# Substitutions in a minibinder against flavodoxin

The target is flavodoxin from Enterobacter agglomerans: MATIGIFFGSDTGQTRKVAKLIHQKLDGIADAPLDVRRATREQFLSYPVLLLGTPTLGDGELPGVEAGSQYDSWQEFTNTLSEADLTGKTVALFGLGDQLNYSKNFVSAMRILYDLVIARGACVVGNWPREGYKFSFSAALLENNEFVGLPLDQENQYDLTEERIDSWLEKLKPAVL

The starting minibinder: FEEYYRRLVNAESLEDFRQIFADIFEKHPGEGKDFEYDDDDPEAYLLNKLRQRAFIEFRRRQQ

Backbone model:
């Protein structure tokens, strides 16, 4: 079992595609990505390092049935996690959004995951600068003007995705070995 | 896709919305099972994008 687990919620498949690319670039130090629709609590908690990915649905929500998803996803999965479950774990987040067509909630669901994992004891790493994106609002921006994780836009900036992932993973190395 | 959008936004409930989309999705070619291949089925991708847009309006109308 690898040191890094990759878990994602998906709705149109772009987050799955990105998760697979991240796995490839980690070259054997991560296990294959798991869709949280099919993941167990035991699988999730078995890794000391977690890379978590999500799209943003609806009015800035995590994917799940109440947000209009066809299947269970992050909304349902996170209900299985308890207050101290992520103590001692390192978490890094990546979020998919459409900064032009959903500009009022660009990657905002990434903030929901951030808050959830912090509340459960995790240490979150991998903040990302705001520069290079155009949007009207994102809940995922902290007061220091950095995103809580890596924002990716497969609709409008797909050509930047690979280099953003490369840079982000390089930034993560000190925390995830 | 205009007609599918109208059917979805006029759904009577969340369960109705989900059934309407399932019916639409089943009519189109593609594997239509898991997200393992969203990139390999551009029609499924577009239908899921339509569902996302329609859901925002559907929920607004339920208010």
């Amino acid at each position: 079992m690898a040191t890094i687990g990759i878990f994602f919620g998906s709705d149109t498949g772009q987050t799955r595609k990105v998760a697979k690319l991240i796995h490839q670039k980690l070259d054997g130090i991560a296990d294959a990505p798991l869709d949280v629709r099919r993941a167990t609590r035991e699988q999730f908690l078995s890794y000391p390092v977690l890379l978590l990915g999500t799209p943003t649905l609806g009015d800035g929500e995590l994917p799940g049935v109440e947000a209009g998803s066809q299947y269970d996803s992050w909304q349902e999965f996170t209900n299985t996690l308890s207050e101290a479950d992520l103590t001692g774990k390192t978490v890094a987040l990546f979020g998919l959004g459409d900064q032009l067509n959903y500009s009022k909630n660009f990657v905002s669901a990434m903030r929901i995951l951030y808050d959830l994992v912090i509340a459960r004891g995790a240490c979150v790493v991998g903040n990302w600068p705001r520069e290079g994106y155009k949007f009207s609002f994102s809940a995922a921006l902290l007061e220091n003007n950095e995103f809580v994780g890596l924002p990716l836009d497969q609709e409008n900036q797909y050509d930047l995705t690979e280099e953003r992932i490369d840079s982000w993973l390089e930034k993560l190395k000190p925390a995830v070995l | 896709f205009e007609e599918y959008y109208r059917r979805l936004v006029n759904a009577e409930s969340l369960e109705d919305f989900r059934q309407i989309f399932a019916d639409i999705f089943e009519k189109h070619p593609g594997e239509g099972k898991d997200f393992e291949y969203d990139d390999d089925d551009p029609e499924a991708y577009l239908l899921n994008k339509l569902r996302q847009r329609a859901f925002i309006e559907f929920r607004r109308r339920q208010q």

All structures and effects described here are computed predictions, judged at the binding interface, rather than measurements.

## p.Lys33Gly

Binder Lys33 sits in a loop and only grazes target Tyr71. Removing its side chain is predicted to be harmless. Gly33 makes no lasting contact, and the parent sequence stays unchanged.

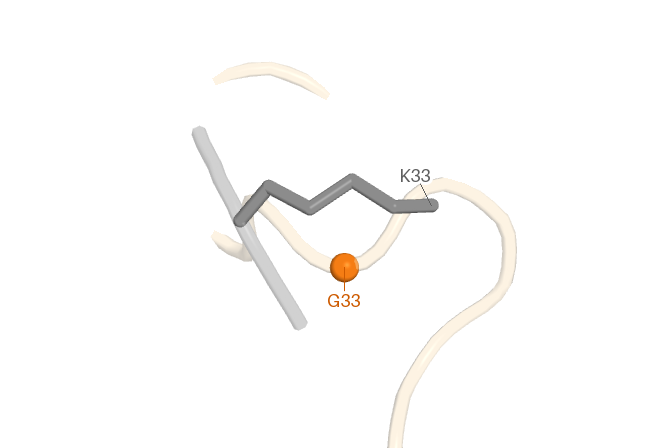
The p.Lys33Gly site, with the old side chain gray and the new orange; target residues, blue in close-ups, are too distant to appear. Dashes in these pictures mark polar contacts in a single prediction; a bond that most other predictions lack is treated as absent in the text.

## p.Phe35Pro/p.Tyr37Glu/p.Ile56Glu

In the binder's loop, Phe35 rests on target Tyr71 and Tyr37 has no steady partner; Ile56, in helix 3, meets target Gly58 and Tyr102. Predicted binding is stronger, and this mutant becomes the parent sequence. Pro35 keeps the Tyr71 contact, Glu37 remains free, and Glu56 hydrogen-bonds to Tyr102. That bond may help, but the substitutions cannot be credited separately.

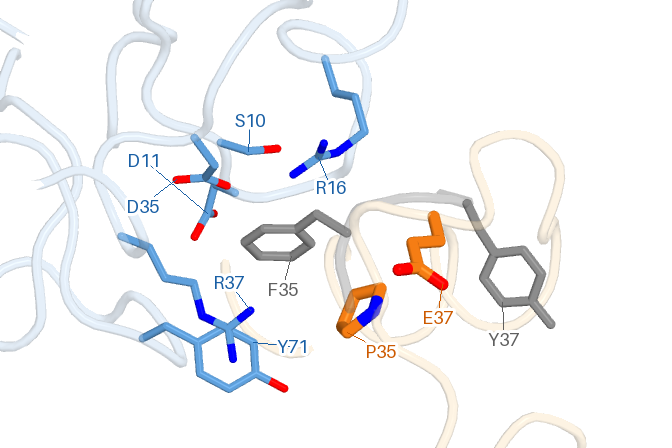
Substitutions p.Phe35Pro/p.Tyr37Glu near target Arg16, Arg37 and Tyr71.

## p.Glu36Gln/p.Asp39Ala

Binder Glu36 bonds through its backbone to target Arg16 but lies near target Asp35, while binder Asp39 contacts target Arg16, Lys17 and Lys20. The predicted effect is slightly positive, and both substitutions are kept. Gln36 hydrogen-bonds to the target's Ser10 backbone, and Ala39 settles against target Gly13 and Gln14. Relief of repulsion from Asp35 plausibly contributes.

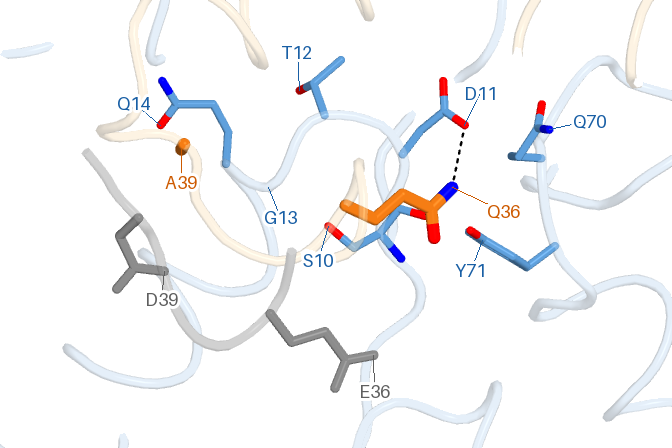
Substitutions p.Glu36Gln/p.Asp39Ala near target Ser10, Gly13 and Gln14, with the old binder laid onto the new pose.

## p.Gln36Tyr/p.Ala39His/p.Tyr45His

Binder Gln36 and Ala39 lie along the target's Ser10–Arg16 stretch, and Tyr45, in helix 3, covers target Thr12 and Gln14 while bonding to Glu155. This mutant is predicted to bind more weakly. Tyr36 makes extensive contacts and His39 reaches target Lys20, but the shorter His45 loses Gln14 and Glu155, which may outweigh those gains.

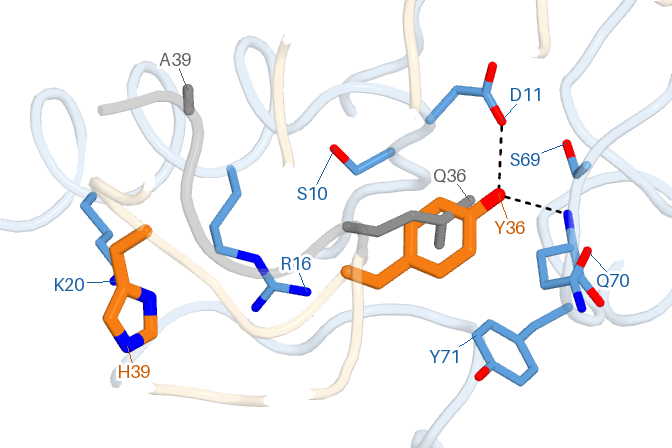
Substitutions p.Gln36Tyr/p.Ala39His beside target Asp11, Lys20 and Tyr71.

## p.Leu14Trp/p.Asp34Met/p.Phe55Asn

Binder Leu14, in helix 2, and Phe55, in helix 3, cover target Val65 through Gly68; loop residue Asp34 pairs with target Arg37 and Arg38. Predicted binding is far weaker. Trp14 and Asn55 find hydrogen bonds to the target backbone, but Met34 cannot form salt bridges. Losing both charge pairing and aromatic packing is a likely cause.

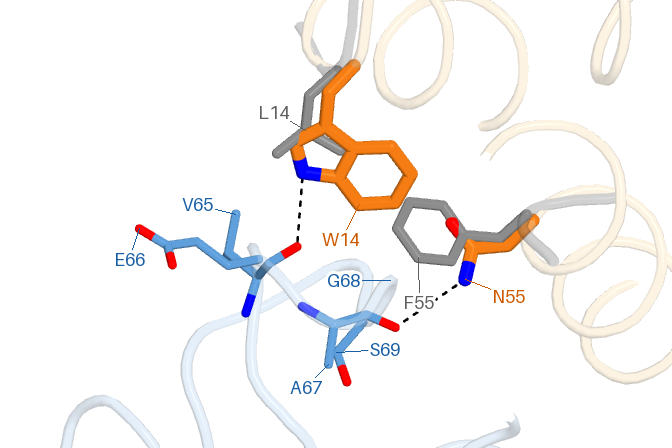
Substitutions p.Leu14Trp/p.Phe55Asn against target Val65 through Ser69.

## p.Glu37Leu/p.Glu56Ile/p.Phe58Trp

Binder Glu37 now pairs with target Arg16, Arg37 and Arg38, binder Glu56 bonds to target Tyr102, and Phe58 in helix 3 has no partner. Predicted binding hardly changes, so the parent sequence stands. Leu37 only brushes the arginines, Ile56 still touches Tyr102, and Trp58 stays free. The contacts do not explain why the lost polar interactions cost so little.

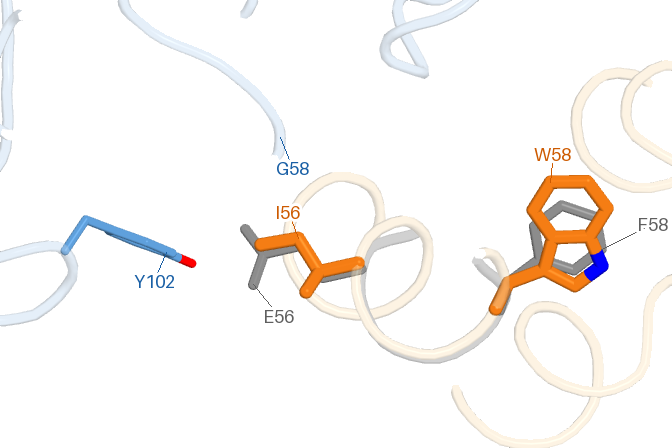
Substitutions p.Glu56Ile/p.Phe58Trp with target Gly58 and Tyr102.

## p.Tyr45Thr/p.Lys49Arg/p.Glu56Met

Along binder helix 3, Tyr45 engages target Thr12, Gln14 and Glu155, Lys49 skims the same patch, and Glu56 bonds to target Tyr102. The combination is predicted to be harmful. Arg49 gains a salt bridge to Glu155, but Thr45 loses touch and Met56 retains only target Gly58. Again, the missing tyrosine ring may be responsible.

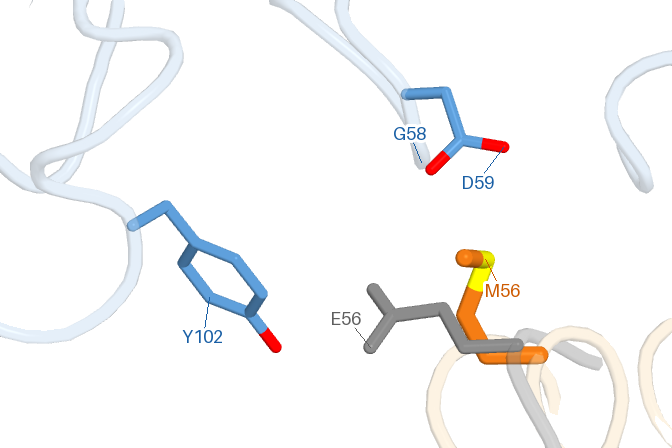
Substitution p.Glu56Met beside target Gly58, Asp59 and Tyr102.

## p.Phe21Leu/p.Glu37Gln/p.Ala39Asp

Binder Phe21, in helix 2, grazes target Gln70; Glu37 pairs with the target's arginines, and Ala39 touches target Gly13 and Gln14. By the model, this mutant is less likely to bind. Leu21 makes no steady contact, Gln37 has no salt bridges, and Asp39 scarcely reaches target Lys17. Several small losses probably add up.

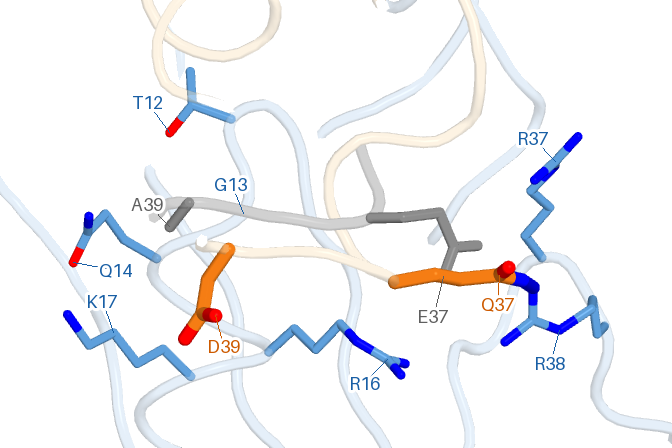
Substitutions p.Glu37Gln/p.Ala39Asp near target Gly13, Arg16, Lys17 and Arg38.

## p.Gln36Ile

Binder Gln36 bonds to the target's Ser10 backbone and lies against its Asp11 and Tyr71. The predicted effect is neutral, and the substitution is not adopted here. Ile36 rests on all three residues, so nonpolar packing apparently compensates for the lost hydrogen bond.

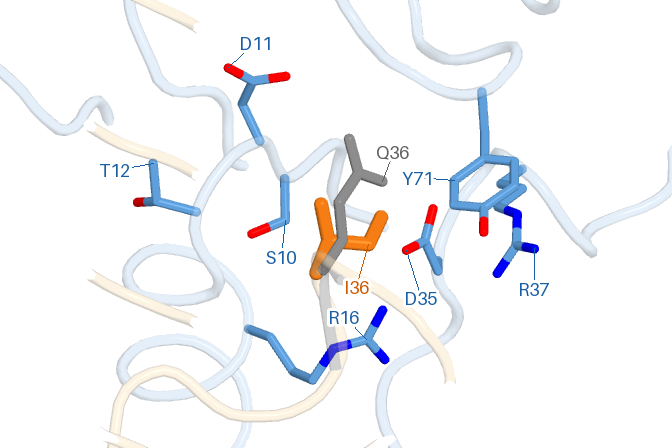
Substitution p.Gln36Ile among target Ser10, Asp11 and Tyr71.

## p.Pro29Met

Binder Pro29, in helix 2, has no stable contact with the target. The mutant is predicted to bind more tightly and becomes the parent sequence. Met29 has no such contact either, so the effect appears indirect. Releasing proline's backbone constraint may let the following loop settle differently.

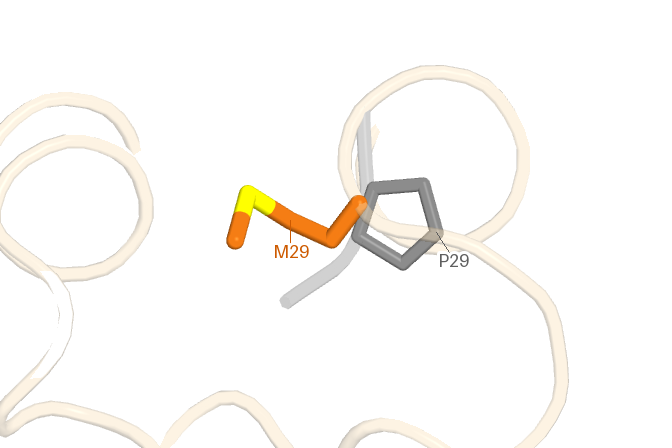
The p.Pro29Met site, with no target residue near enough to draw.

## p.Leu8Met/p.Gln36Ile/p.Asp38Ser

Binder Leu8, in helix 1, and Asp38, in the loop, lack target partners, while Gln36 engages target Ser10, Arg16 and Tyr71. Together the substitutions are predicted to be helpful, and all are carried forward. Ile36 nestles against those same residues, Met8 and Ser38 stay free, and binder Asp34 regains a salt bridge to target Arg38. The loop may fit better as a whole.

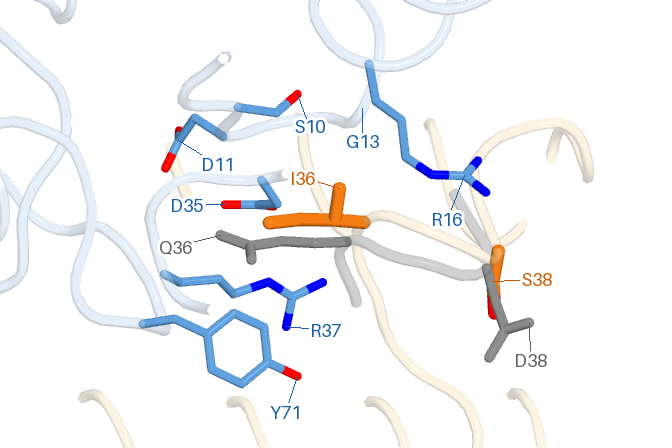
Substitutions p.Gln36Ile/p.Asp38Ser near target Ser10, Arg16 and Tyr71.

## p.Ile36Gln

This reversion replaces the binder isoleucine lying against target Ser10, Arg16 and Tyr71. Predicted binding is weaker. Gln36 forms hydrogen bonds, but binder Asn48 and Lys49 lose contacts with target Thr12. Isoleucine thus seems to seat this parent sequence better; since the exchange was neutral earlier, its advantage appears to depend on the other residues present.

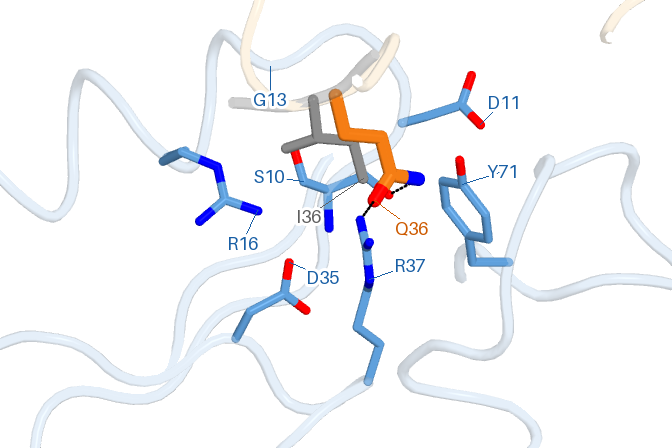
Substitution p.Ile36Gln beside target Ser10, Arg16, Arg37 and Tyr71.

## p.Ile36Gln/p.Ser38Asn/p.Ala39Asp

Binder Ile36 occupies the same site, Ser38 is free, and Ala39 touches target Gly13. The predicted effect is negative. Asp39 gains a salt bridge to target Arg16, but binder Lys49 loses its own to target Glu155. Gln36 is unfavorable alone in this background and could account for the decline.

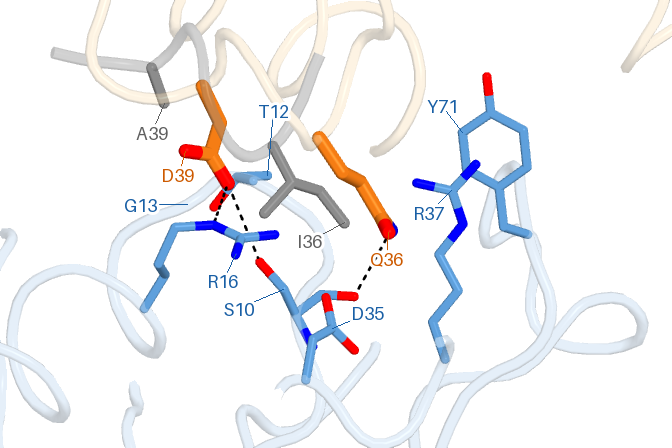
Substitutions p.Ile36Gln/p.Ala39Asp with target Ser10, Gly13 and Arg16.

## p.Ile36Glu/p.Glu37Pro/p.Arg59Lys

Binder Ile36 and Glu37 both touch target Arg16. Arg59, in helix 3, pairs with target Asp59 and Glu61 and bonds to the target's Glu66 backbone. This mutant is far less likely to bind, by the model. Glu36 reaches the target's arginines but approaches its Asp35, while binder Asp34 loses its salt bridges. Lys59 hardly makes contact, probably because one amine cannot replace arginine's broad guanidinium group.

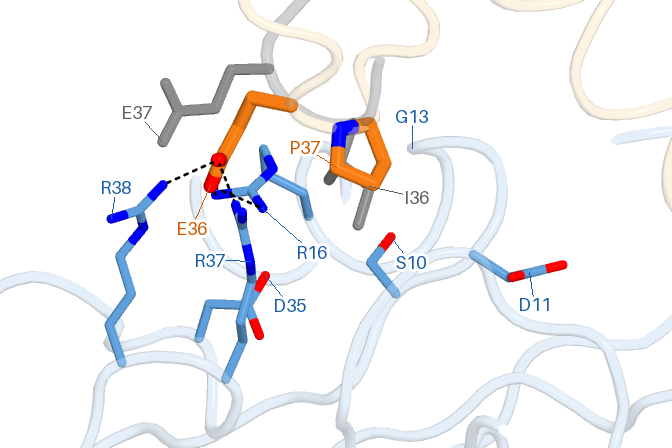
Substitutions p.Ile36Glu/p.Glu37Pro near target Arg16, Asp35, Arg37 and Arg38.

## p.Leu14Ile/p.Glu37Gln/p.Phe55Gln

Binder Leu14 covers target Val65 and Glu66, Phe55 covers target Ala67 and Gly68, and Glu37 pairs with target Arg38. The mutant is predicted to bind more weakly. Ile14 loses contact, Gln55 keeps only Gly68, and Gln37 gives up the salt bridge. Thinner hydrophobic cover over this stretch is a plausible reason.

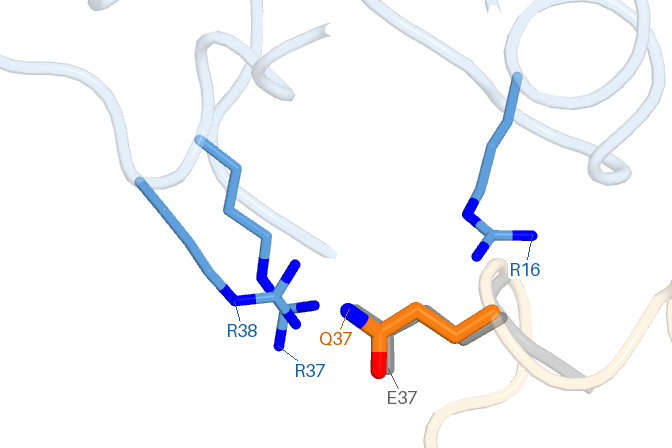
Substitution p.Glu37Gln beside target Arg16, Arg37 and Arg38.

## p.Pro35Met/p.Glu56Val/p.Arg59Asn

Binder Pro35 rests on target Tyr71, Glu56 bonds to target Tyr102, and Arg59 bridges target Asp59 and Glu61. These substitutions are predicted to be harmful. Met35 adds contacts, but Val56 leaves Tyr102 and the short, neutral Asn59 forms no salt bridges. Since isoleucine was tolerated at 56 in another combination, losing the arginine seems the likelier cause.

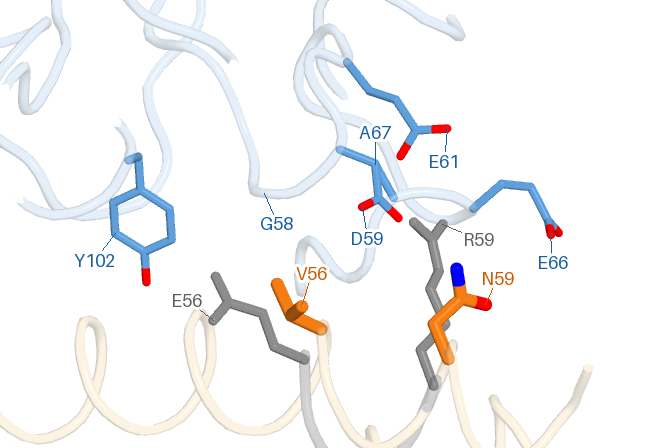
Substitutions p.Glu56Val/p.Arg59Asn near target Asp59, Glu61 and Tyr102.

## p.Ile36Glu/p.Glu37Phe/p.Ser38Asn

In the binder loop, Ile36 lies against target Ser10, Arg16 and Tyr71, Glu37 pairs with target Arg38, and Ser38 is unengaged. Predicted binding is much weaker. Glu36 pairs with Arg16 but sits near target Asp11 and Asp35, and Phe37 offers packing without charge. Repulsion may shift the binder, which also loses contacts with target Thr12.

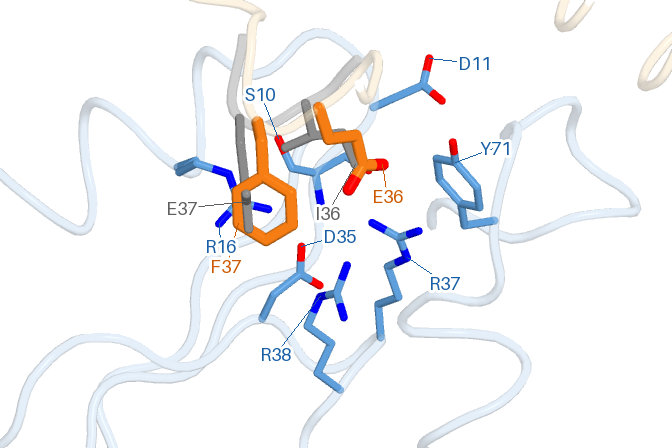
Substitutions p.Ile36Glu/p.Glu37Phe among target Asp11, Arg16, Asp35 and Arg38.

## p.Ile36Glu/p.Glu37Tyr/p.Ser38Asp

The same binder residues change: Ile36 and Glu37, both against target Arg16, and the free Ser38. The predicted effect is strongly negative. Glu36 again pairs with Arg16 close to target Asp35, and Tyr37 only brushes Arg16. The recurring pattern points to the acid at 36, although position 37 changes alongside it each time.

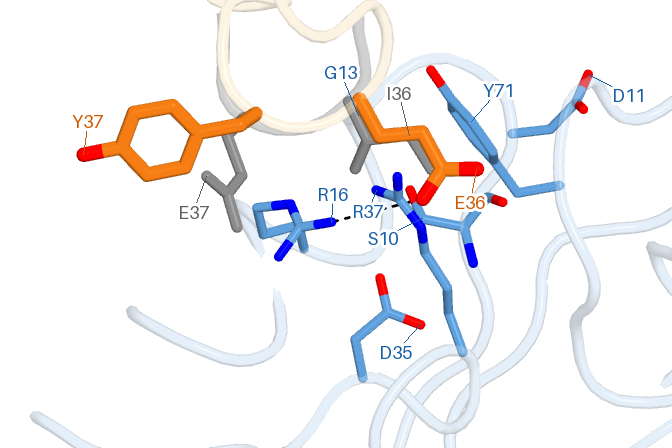
Substitutions p.Ile36Glu/p.Glu37Tyr near target Arg16, Asp35 and Tyr71.

## What this target wants from a binder

The best design carries p.Leu8Met/p.Pro29Met/p.Phe35Pro/p.Glu36Ile/p.Tyr37Glu/p.Asp38Ser/p.Asp39Ala/p.Ile56Glu. It is predicted to bind far more tightly than the start, with a confidently modelled interface.

Its sequence: FEEYYRRMVNAESLEDFRQIFADIFEKHMGEGKDPIESADDPEAYLLNKLRQRAFEEFRRRQQ

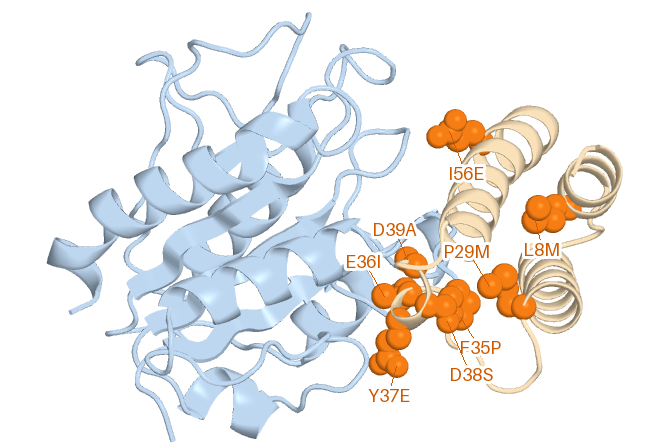
The final complex, with the target pale blue, the binder pale orange and side chains that differ from the start as orange spheres.

The predictions favor a binder loop with acids at 34 and, less strictly, 37, facing the target's arginines. Between them, Pro35 meets target Tyr71, and position 36 does best uncharged, with isoleucine preferred in the final background. A small Ala39 suits target Gly13, and methionine is favored over proline at 29 despite making no steady contact.

On the binder helices, the model favors hydrophobic Leu14 and Phe55 over target Val65–Gly68, Tyr45 reaching from target Thr12 to Glu155, and Arg59 against target Asp59 and Glu61. Glu56 suits target Tyr102 but appears replaceable. Binder Arg18, Asn48, Arg51 and Gln52 supply further polar contacts, untested by substitution.

The predictions argue against glutamate at 36, near the target's Asp35, and against shortening the side chains at 45, 55 or 59, although these warnings all rest on combined substitutions.